Engineer: The target is the S1 motif domain of polyribonucleotide nucleotidyltransferase from Lactococcus lactis subsp. lactis: GEIYDAKVVRIESFGAFVNLFGKQDAMVHISEMAWARTENVEDVVKLGDTVKVKIMKIDDKGRVDASMR

The starting binder is an antibody Fv: VH: QVQLVQSGAEVKKPGSSVKVSCKASGYPFEYSETSWVRQAPGQGLEYLGIIDIYNGEINYNEKFKGRVTITADKSTSTAYMELSSLRSEDTAVYYCARPNYTKGGRGGVFGVWGQGTMVTVSS VL: DVVMTQSPLSLPVTLGQPASISCRSSQSVLTSLGFNYLYWFQQRPGQSPRRLIYKGSNRDSGVPDRFSGSGSGTDFTLKISRVEAEDVGVYYCMQSLQYPFTFGQGTKLEIK

Modelled complex:
Amino acid sequence: GEIYDAKVVRIESFGAFVNLFGKQDAMVHISEMAWARTENVEDVVKLGDTVKVKIMKIDDKGRVDASMR
Amino acid sequence: QVQLVQSGAEVKKPGSSVKVSCKASGYPFEYSETSWVRQAPGQGLEYLGIIDIYNGEINYNEKFKGRVTITADKSTSTAYMELSSLRSEDTAVYYCARPNYTKGGRGGVFGVWGQGTMVTVSS
Amino acid sequence: DVVMTQSPLSLPVTLGQPASISCRSSQSVLTSLGFNYLYWFQQRPGQSPRRLIYKGSNRDSGVPDRFSGSGSGTDFTLKISRVEAEDVGVYYCMQSLQYPFTFGQGTKLEIK
């Protein structure tokens, strides 16, 4: 439930990868980028942006999902 | 290159249900979405609903009020639309569609369409 | 629901002449970030719809440059600079800013 500052390090068609701390990355899916529908990731974020995210889950493969909503 | 393949045509009686499948290939299905639209003979396009496969959220057109059920199976990369309590006015071609993939986004809805599934409801 | 209204509904055109189709929405389809969530589709006889224009004015890959979209907010136009025989079909506008997604009634383009 905590909110972190994270830096956008990679953009894909389905979301953005953000760096939380050191070598920890998380994925923000396009559906989690705003409360309103987002059609393109680059409509909302750009490489190098700092964004506020909340950790949603860590899956069984260690992938961290985060939200900007 | 066919990326969305729908199930075959169906003839149904009033009061029954139909379930149309939409098999996806060639893109990251689990991070995408699938929309459903229908078109009655000689008529325009009508939105049925959309599923976000990543988070499981679904929007249904309230006009169909609980008669439409949309699901997805990630393991087979297949989306489904089921319409219950069929009436003769439900006779239509049913389409699935998805966003197309571009760097940085989806390019918007309905970028790639399936071939359509004719559903005929008659006594 | 956002109502999408197209004009004209029937559009006979001489080959080689321009064609113009209007789409008006009952509410603005412009996002707070300045993007129009407005799309144009072509449906040739017997075929699935094909998206031509996304976000108001962007041509999809493989769409000839004789097609162009313009407008913002509530008033949008699809233009065909020189109509070809393959352009026969029905054209629809559609908005995706608000659920449910809604289509215009369609404009049937025919060669006279």

Where is the site?

Analyst: It spans loop residues S13, F14, I30 to E32 and R37 to N40, strand residues M27, H29, M56 and D65, and helical E42 and D43. Target residues have no prefix, while H: and L: mark the heavy and light chains, each numbered sequentially. All structures and outcomes here are computed, not measured.

Engineer: What happens with H:Y31S in CDR-H1 plus H:R106W in CDR-H3?

Analyst: Predicted affinity falls, so the parent sequence stays. H:Y31 originally lies against F14, M27 and H29, while H:R106 hydrogen-bonds to the T38 and E39 backbone. The variant has no reliable placement on the target, and neither swap can be blamed alone.

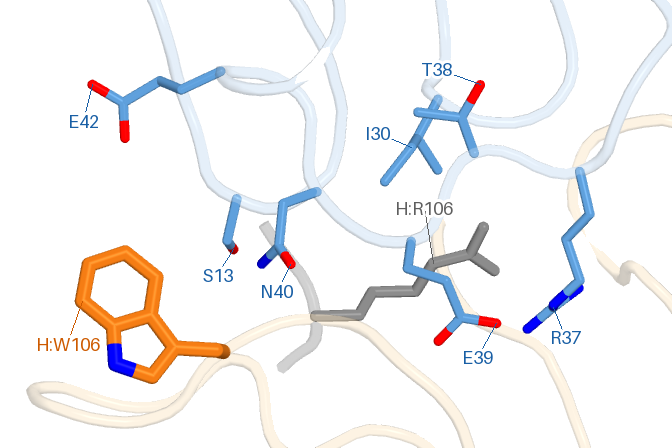
H:R106W is shown with S13, I30, R37 to N40 and E42, with the old side chain gray, the new orange and target residues blue. In every panel, a dashed line is a polar contact in that particular model; some don't hold up in repeat predictions, and the text doesn't count them.

Engineer: And H:P28H in CDR-H1 with L:S96L in CDR-L3?

Analyst: This variant outperforms in silico, and both swaps enter the parent sequence. Histidine rests against F14, where proline makes no lasting contact, while leucine only grazes R37 and E39. L:Y39 gains packing against E39, and H:G104 loses its backbone bond to V41. Ring packing may help, but the swaps' contributions cannot be separated.

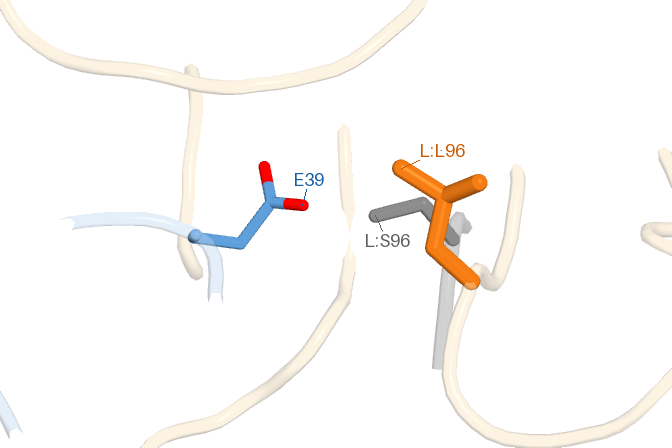
L:S96L is shown with E39.

Engineer: What about H:R106K?

Analyst: It is predicted to be tolerated, without gain, and is not kept. In this parent sequence arginine only skims E39 and N40, and lysine skims N40, so little seems to be at stake.

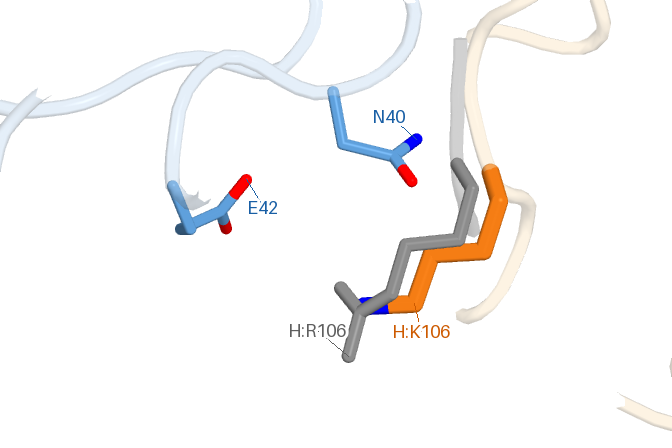
H:R106K is shown with N40 and E42.

Engineer: How does L:Y39K in CDR-L1 fare?

Analyst: Predicted affinity rises sharply, and the swap is kept. Tyrosine's hydrogen bond and packing with E39 give way to a salt bridge, suggesting that this carboxylate prefers a positive partner. Hydrogen bonds also appear from the H:G107 backbone to N40 and from L:Y99 to R37, while L:K55 loses one to N40.

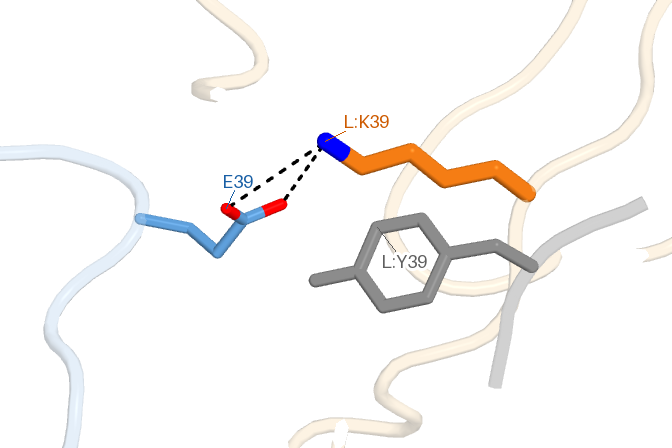
L:Y39K is shown with E39.

Engineer: And L:F35K, in the same loop?

Analyst: The modelled interaction is about as strong, so phenylalanine stays. Both side chains lie against D43, and lysine adds a salt bridge. Perhaps that adds little because L:K55 already pairs with D43.

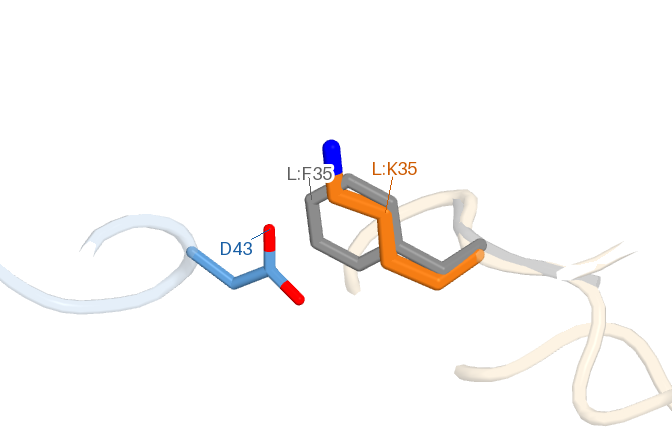
L:F35K is shown with D43.

Engineer: What does H:G108H in CDR-H3 do?

Analyst: It underperforms in silico and is dropped. Glycine brushes E39 and N40, histidine only N40. Despite new contacts elsewhere, hydrogen bonds from H:Y101 to S13 and L:Y99 to R37 disappear, possibly because the added bulk shifts the loop.

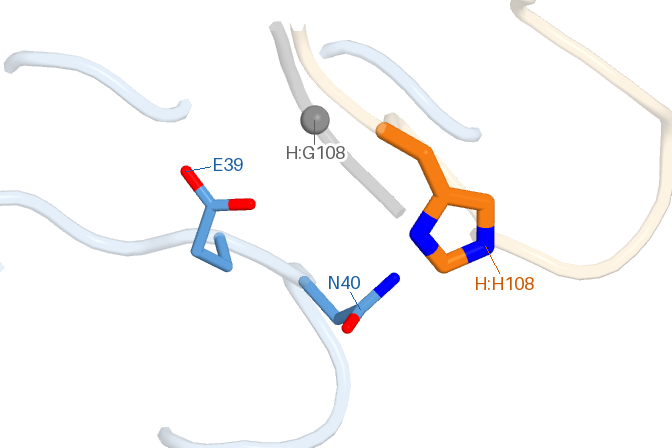
H:G108H is shown with E39 and N40.

Engineer: And next door, H:G107A?

Analyst: That variant is less likely to bind, by the model, so glycine stays. The backbone bond to N40 goes, as do the bond from L:Y99 to R37 and a salt bridge that H:R106 now makes with E42. The loop may need a conformation that glycine adopts more easily.

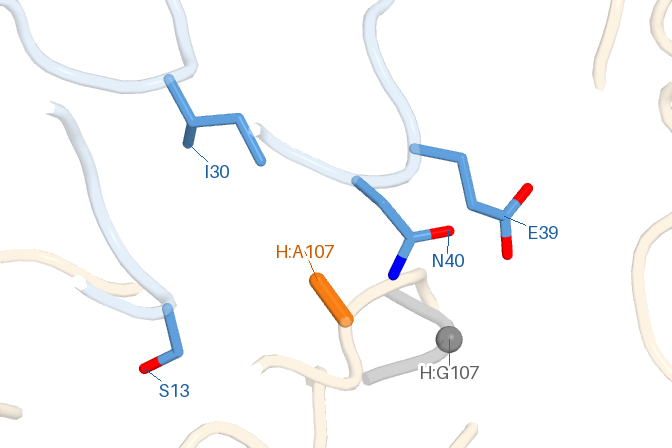
H:G107A is shown with S13, I30, E39 and N40.

Engineer: What about L:Y37N in CDR-L1?

Analyst: It is predicted to be damaging and is discarded. Tyrosine packs against R37 and E39 and hydrogen-bonds to their backbone. Asparagine hardly reaches either, probably being too short, and new packing by L:L33 and L:F35 does not compensate.

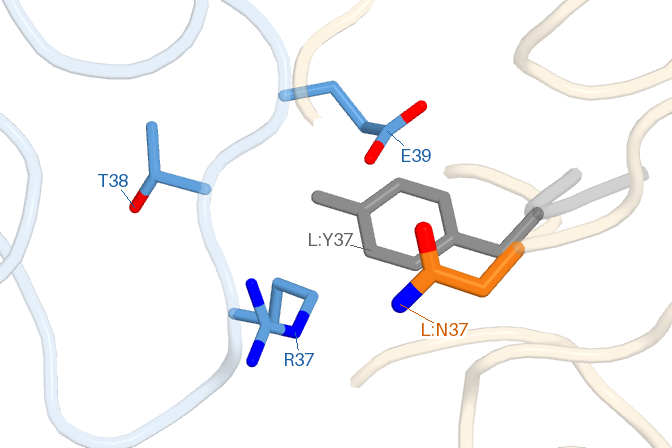
L:Y37N is shown with R37, T38 and E39.

Engineer: How about H:G107H with L:F35Y?

Analyst: The modelled interaction gets weaker, and neither is kept. Histidine packs and hydrogen-bonds with N40, replacing glycine's backbone bond, and tyrosine preserves the D43 contact. However, H:Y101 loses its F14 packing and L:Y99 its R37 bond. This fits a need for H:G107, although L:F35Y may contribute.

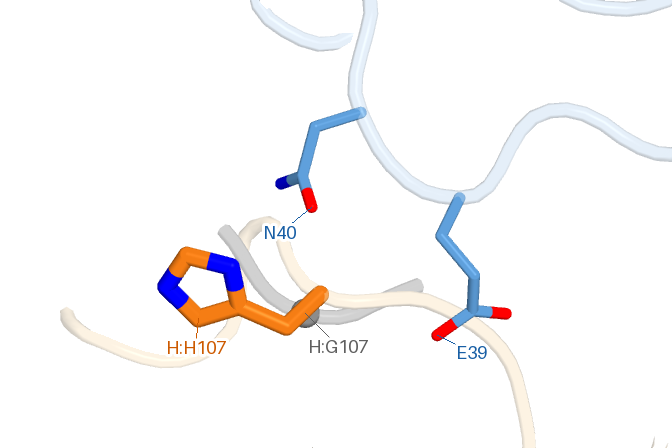
H:G107H is shown with E39 and N40.

Engineer: What happens with H:D52N in CDR-H2?

Analyst: It is predicted to be advantageous and joins the parent sequence. Aspartate lightly touches H29 and S31, asparagine just S31, so contacts do not explain the gain. Removing a negative charge facing a rather acidic site is one possible reason.

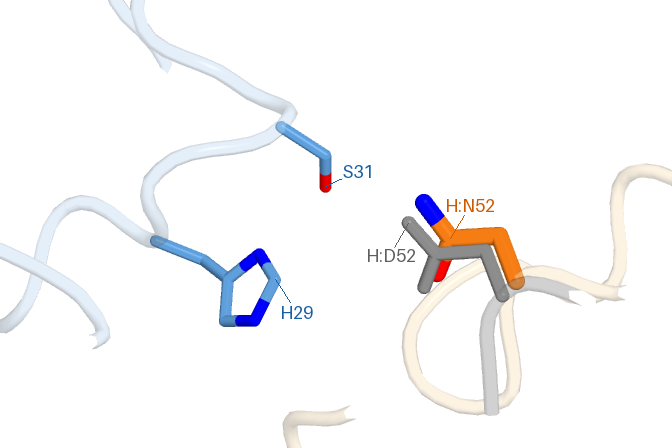
H:D52N is shown with H29 and S31.

Engineer: And H:R106K together with L:K39Y?

Analyst: Predicted affinity falls, leaving the parent sequence unchanged. Two salt bridges go: H:K106 merely grazes N40 instead of pairing with E42, and L:Y39 offers E39 only a hydrogen bond. This pair alone cannot show which loss matters.

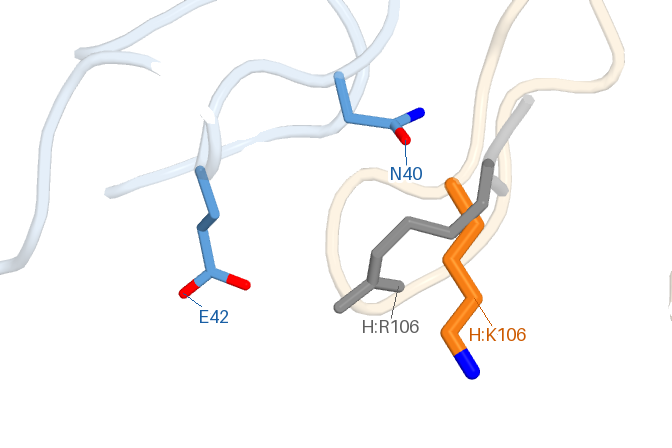
H:R106K is shown with N40 and E42.

Engineer: What about L:K39Y by itself?

Analyst: It underperforms in silico, so lysine stays. Tyrosine packs and hydrogen-bonds with E39 but cannot form the salt bridge, and H:T102 loses its backbone bond to S13. Swaps in both directions thus point to the value of the charge.

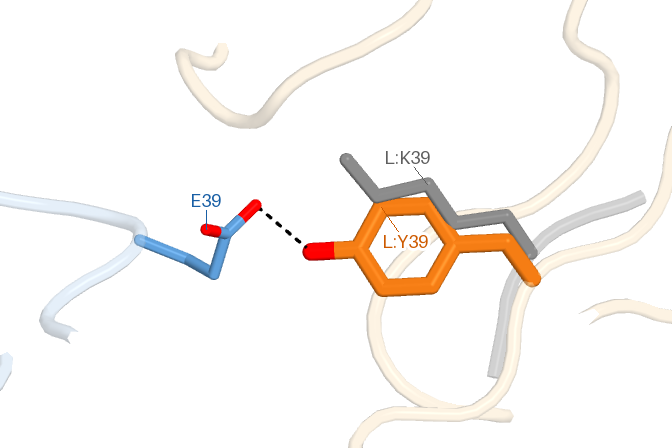
L:K39Y is shown with E39.

Engineer: And L:K39Y combined with H:N55S in CDR-H2?

Analyst: The modelled interaction gets much weaker, and both are dropped. The E39 salt bridge goes, along with backbone bonds from H:Y101 and H:T102 to S13. The drop exceeds that of L:K39Y alone, suggesting that H:N55S adds harm, though losing asparagine's faint contact with S31 hardly explains it.

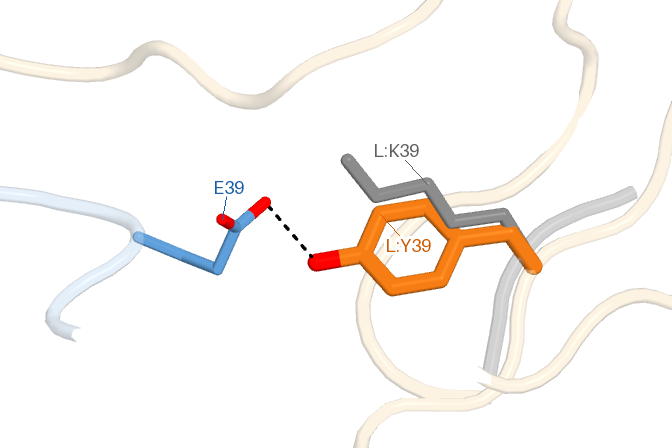
L:K39Y is shown beside E39.

Engineer: How does H:R106K alone fare in the current parent sequence?

Analyst: Predicted affinity holds level, and arginine stays. Lysine retains the N40 packing and the E42 salt bridge, so either positive residue appears to serve. That implicates L:K39Y in their earlier joint loss.

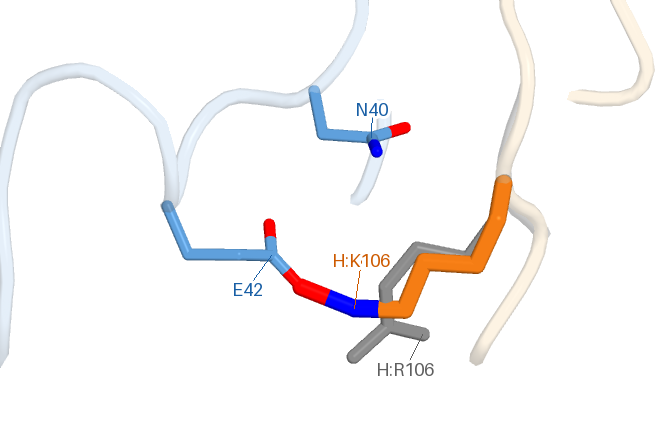
H:R106K is shown beside N40 and E42.

Engineer: What does H:F110M in CDR-H3 do?

Analyst: It is predicted to be tolerated, with no benefit, and is not adopted. Neither side chain contacts the target consistently. Other residues gain contacts with E39 and H:R106 loses its N40 packing, with no evident net effect.

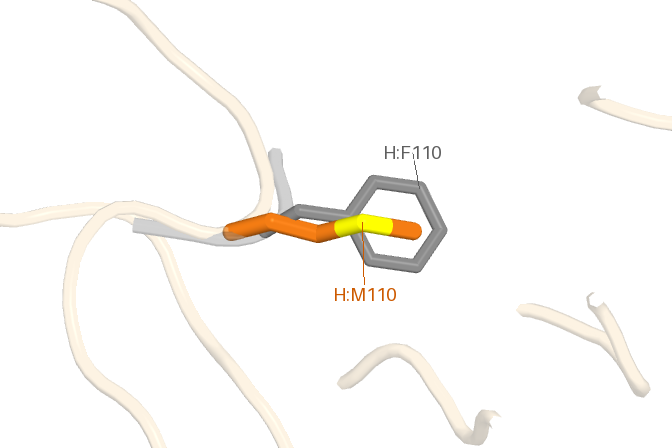
H:F110M is shown with no target residue close enough to draw.

Engineer: And L:Y37R with the framework swap L:Y54L?

Analyst: This variant is far less likely to bind, by the model, and is discarded. L:R37 keeps the bond to the target's R37 backbone but brings two positive charges together. Leucine loses tyrosine's light contact with E39 and N40, and CDR-H3 loses bonds to S13 and packing against F14. Repulsion is plausible, but neither swap is isolated.

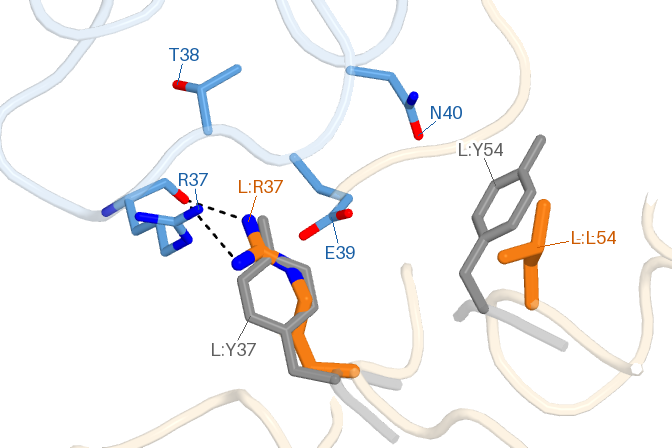
L:Y37R and L:Y54L are shown with R37, T38, E39 and N40.

Engineer: What about H:H28Y?

Analyst: It performs about equally in silico, so histidine stays. Both rings lie against F14, which suggests that packing matters more here than the ring's identity.

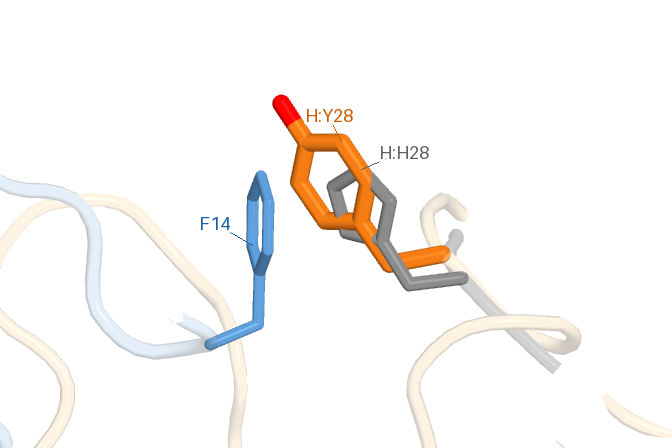
H:H28Y is shown with F14.

Engineer: Which design comes out best overall?

Analyst: The one carrying H:P28H, H:D52N, L:Y39K and L:S96L. Its predicted affinity is far above that of the start, with moderate confidence in the modelled interface. Its sequence is: VH: QVQLVQSGAEVKKPGSSVKVSCKASGYHFEYSETSWVRQAPGQGLEYLGIINIYNGEINYNEKFKGRVTITADKSTSTAYMELSSLRSEDTAVYYCARPNYTKGGRGGVFGVWGQGTMVTVSS VL: DVVMTQSPLSLPVTLGQPASISCRSSQSVLTSLGFNYLKWFQQRPGQSPRRLIYKGSNRDSGVPDRFSGSGSGTDFTLKISRVEAEDVGVYYCMQLLQYPFTFGQGTKLEIK

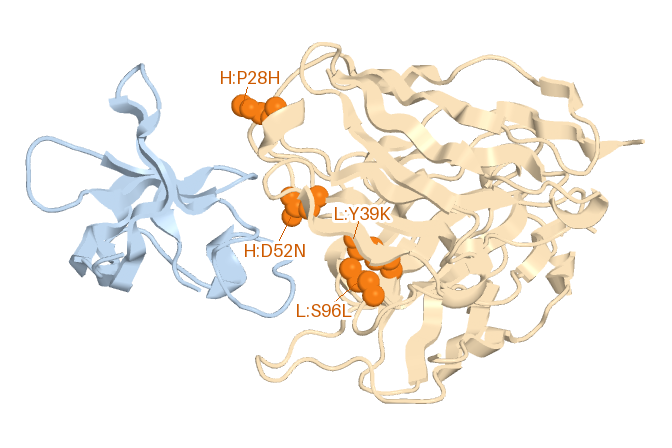
The whole final complex is shown with the target pale blue, the binder pale orange and the changed side chains as orange spheres.

Engineer: So what does this target want from a binder?

Analyst: The predictions favor positive side chains facing its acidic residues: above all L:K39 at E39, alongside L:K55 at D43 and arginine or lysine at H:106 near E42. A further lysine at D43 brings no gain. Target R37 is held by a salt bridge from H:E33 and hydrogen bonds from L:Y37 and L:Y99.

Around F14, M27 and H29, they favor rings: H:Y31, H:Y54, H:Y101, and histidine or tyrosine at H:28. They also prefer neutral asparagine to aspartate at H:52, and glycines at H:107 and H:108, which probably let the CDR-H3 backbone reach N40 and S13. The changes to avoid are adding bulk at those glycines, shortening L:Y37, removing the charge of L:K39 and, less certainly, replacing H:N55 or placing a positive charge beside target R37.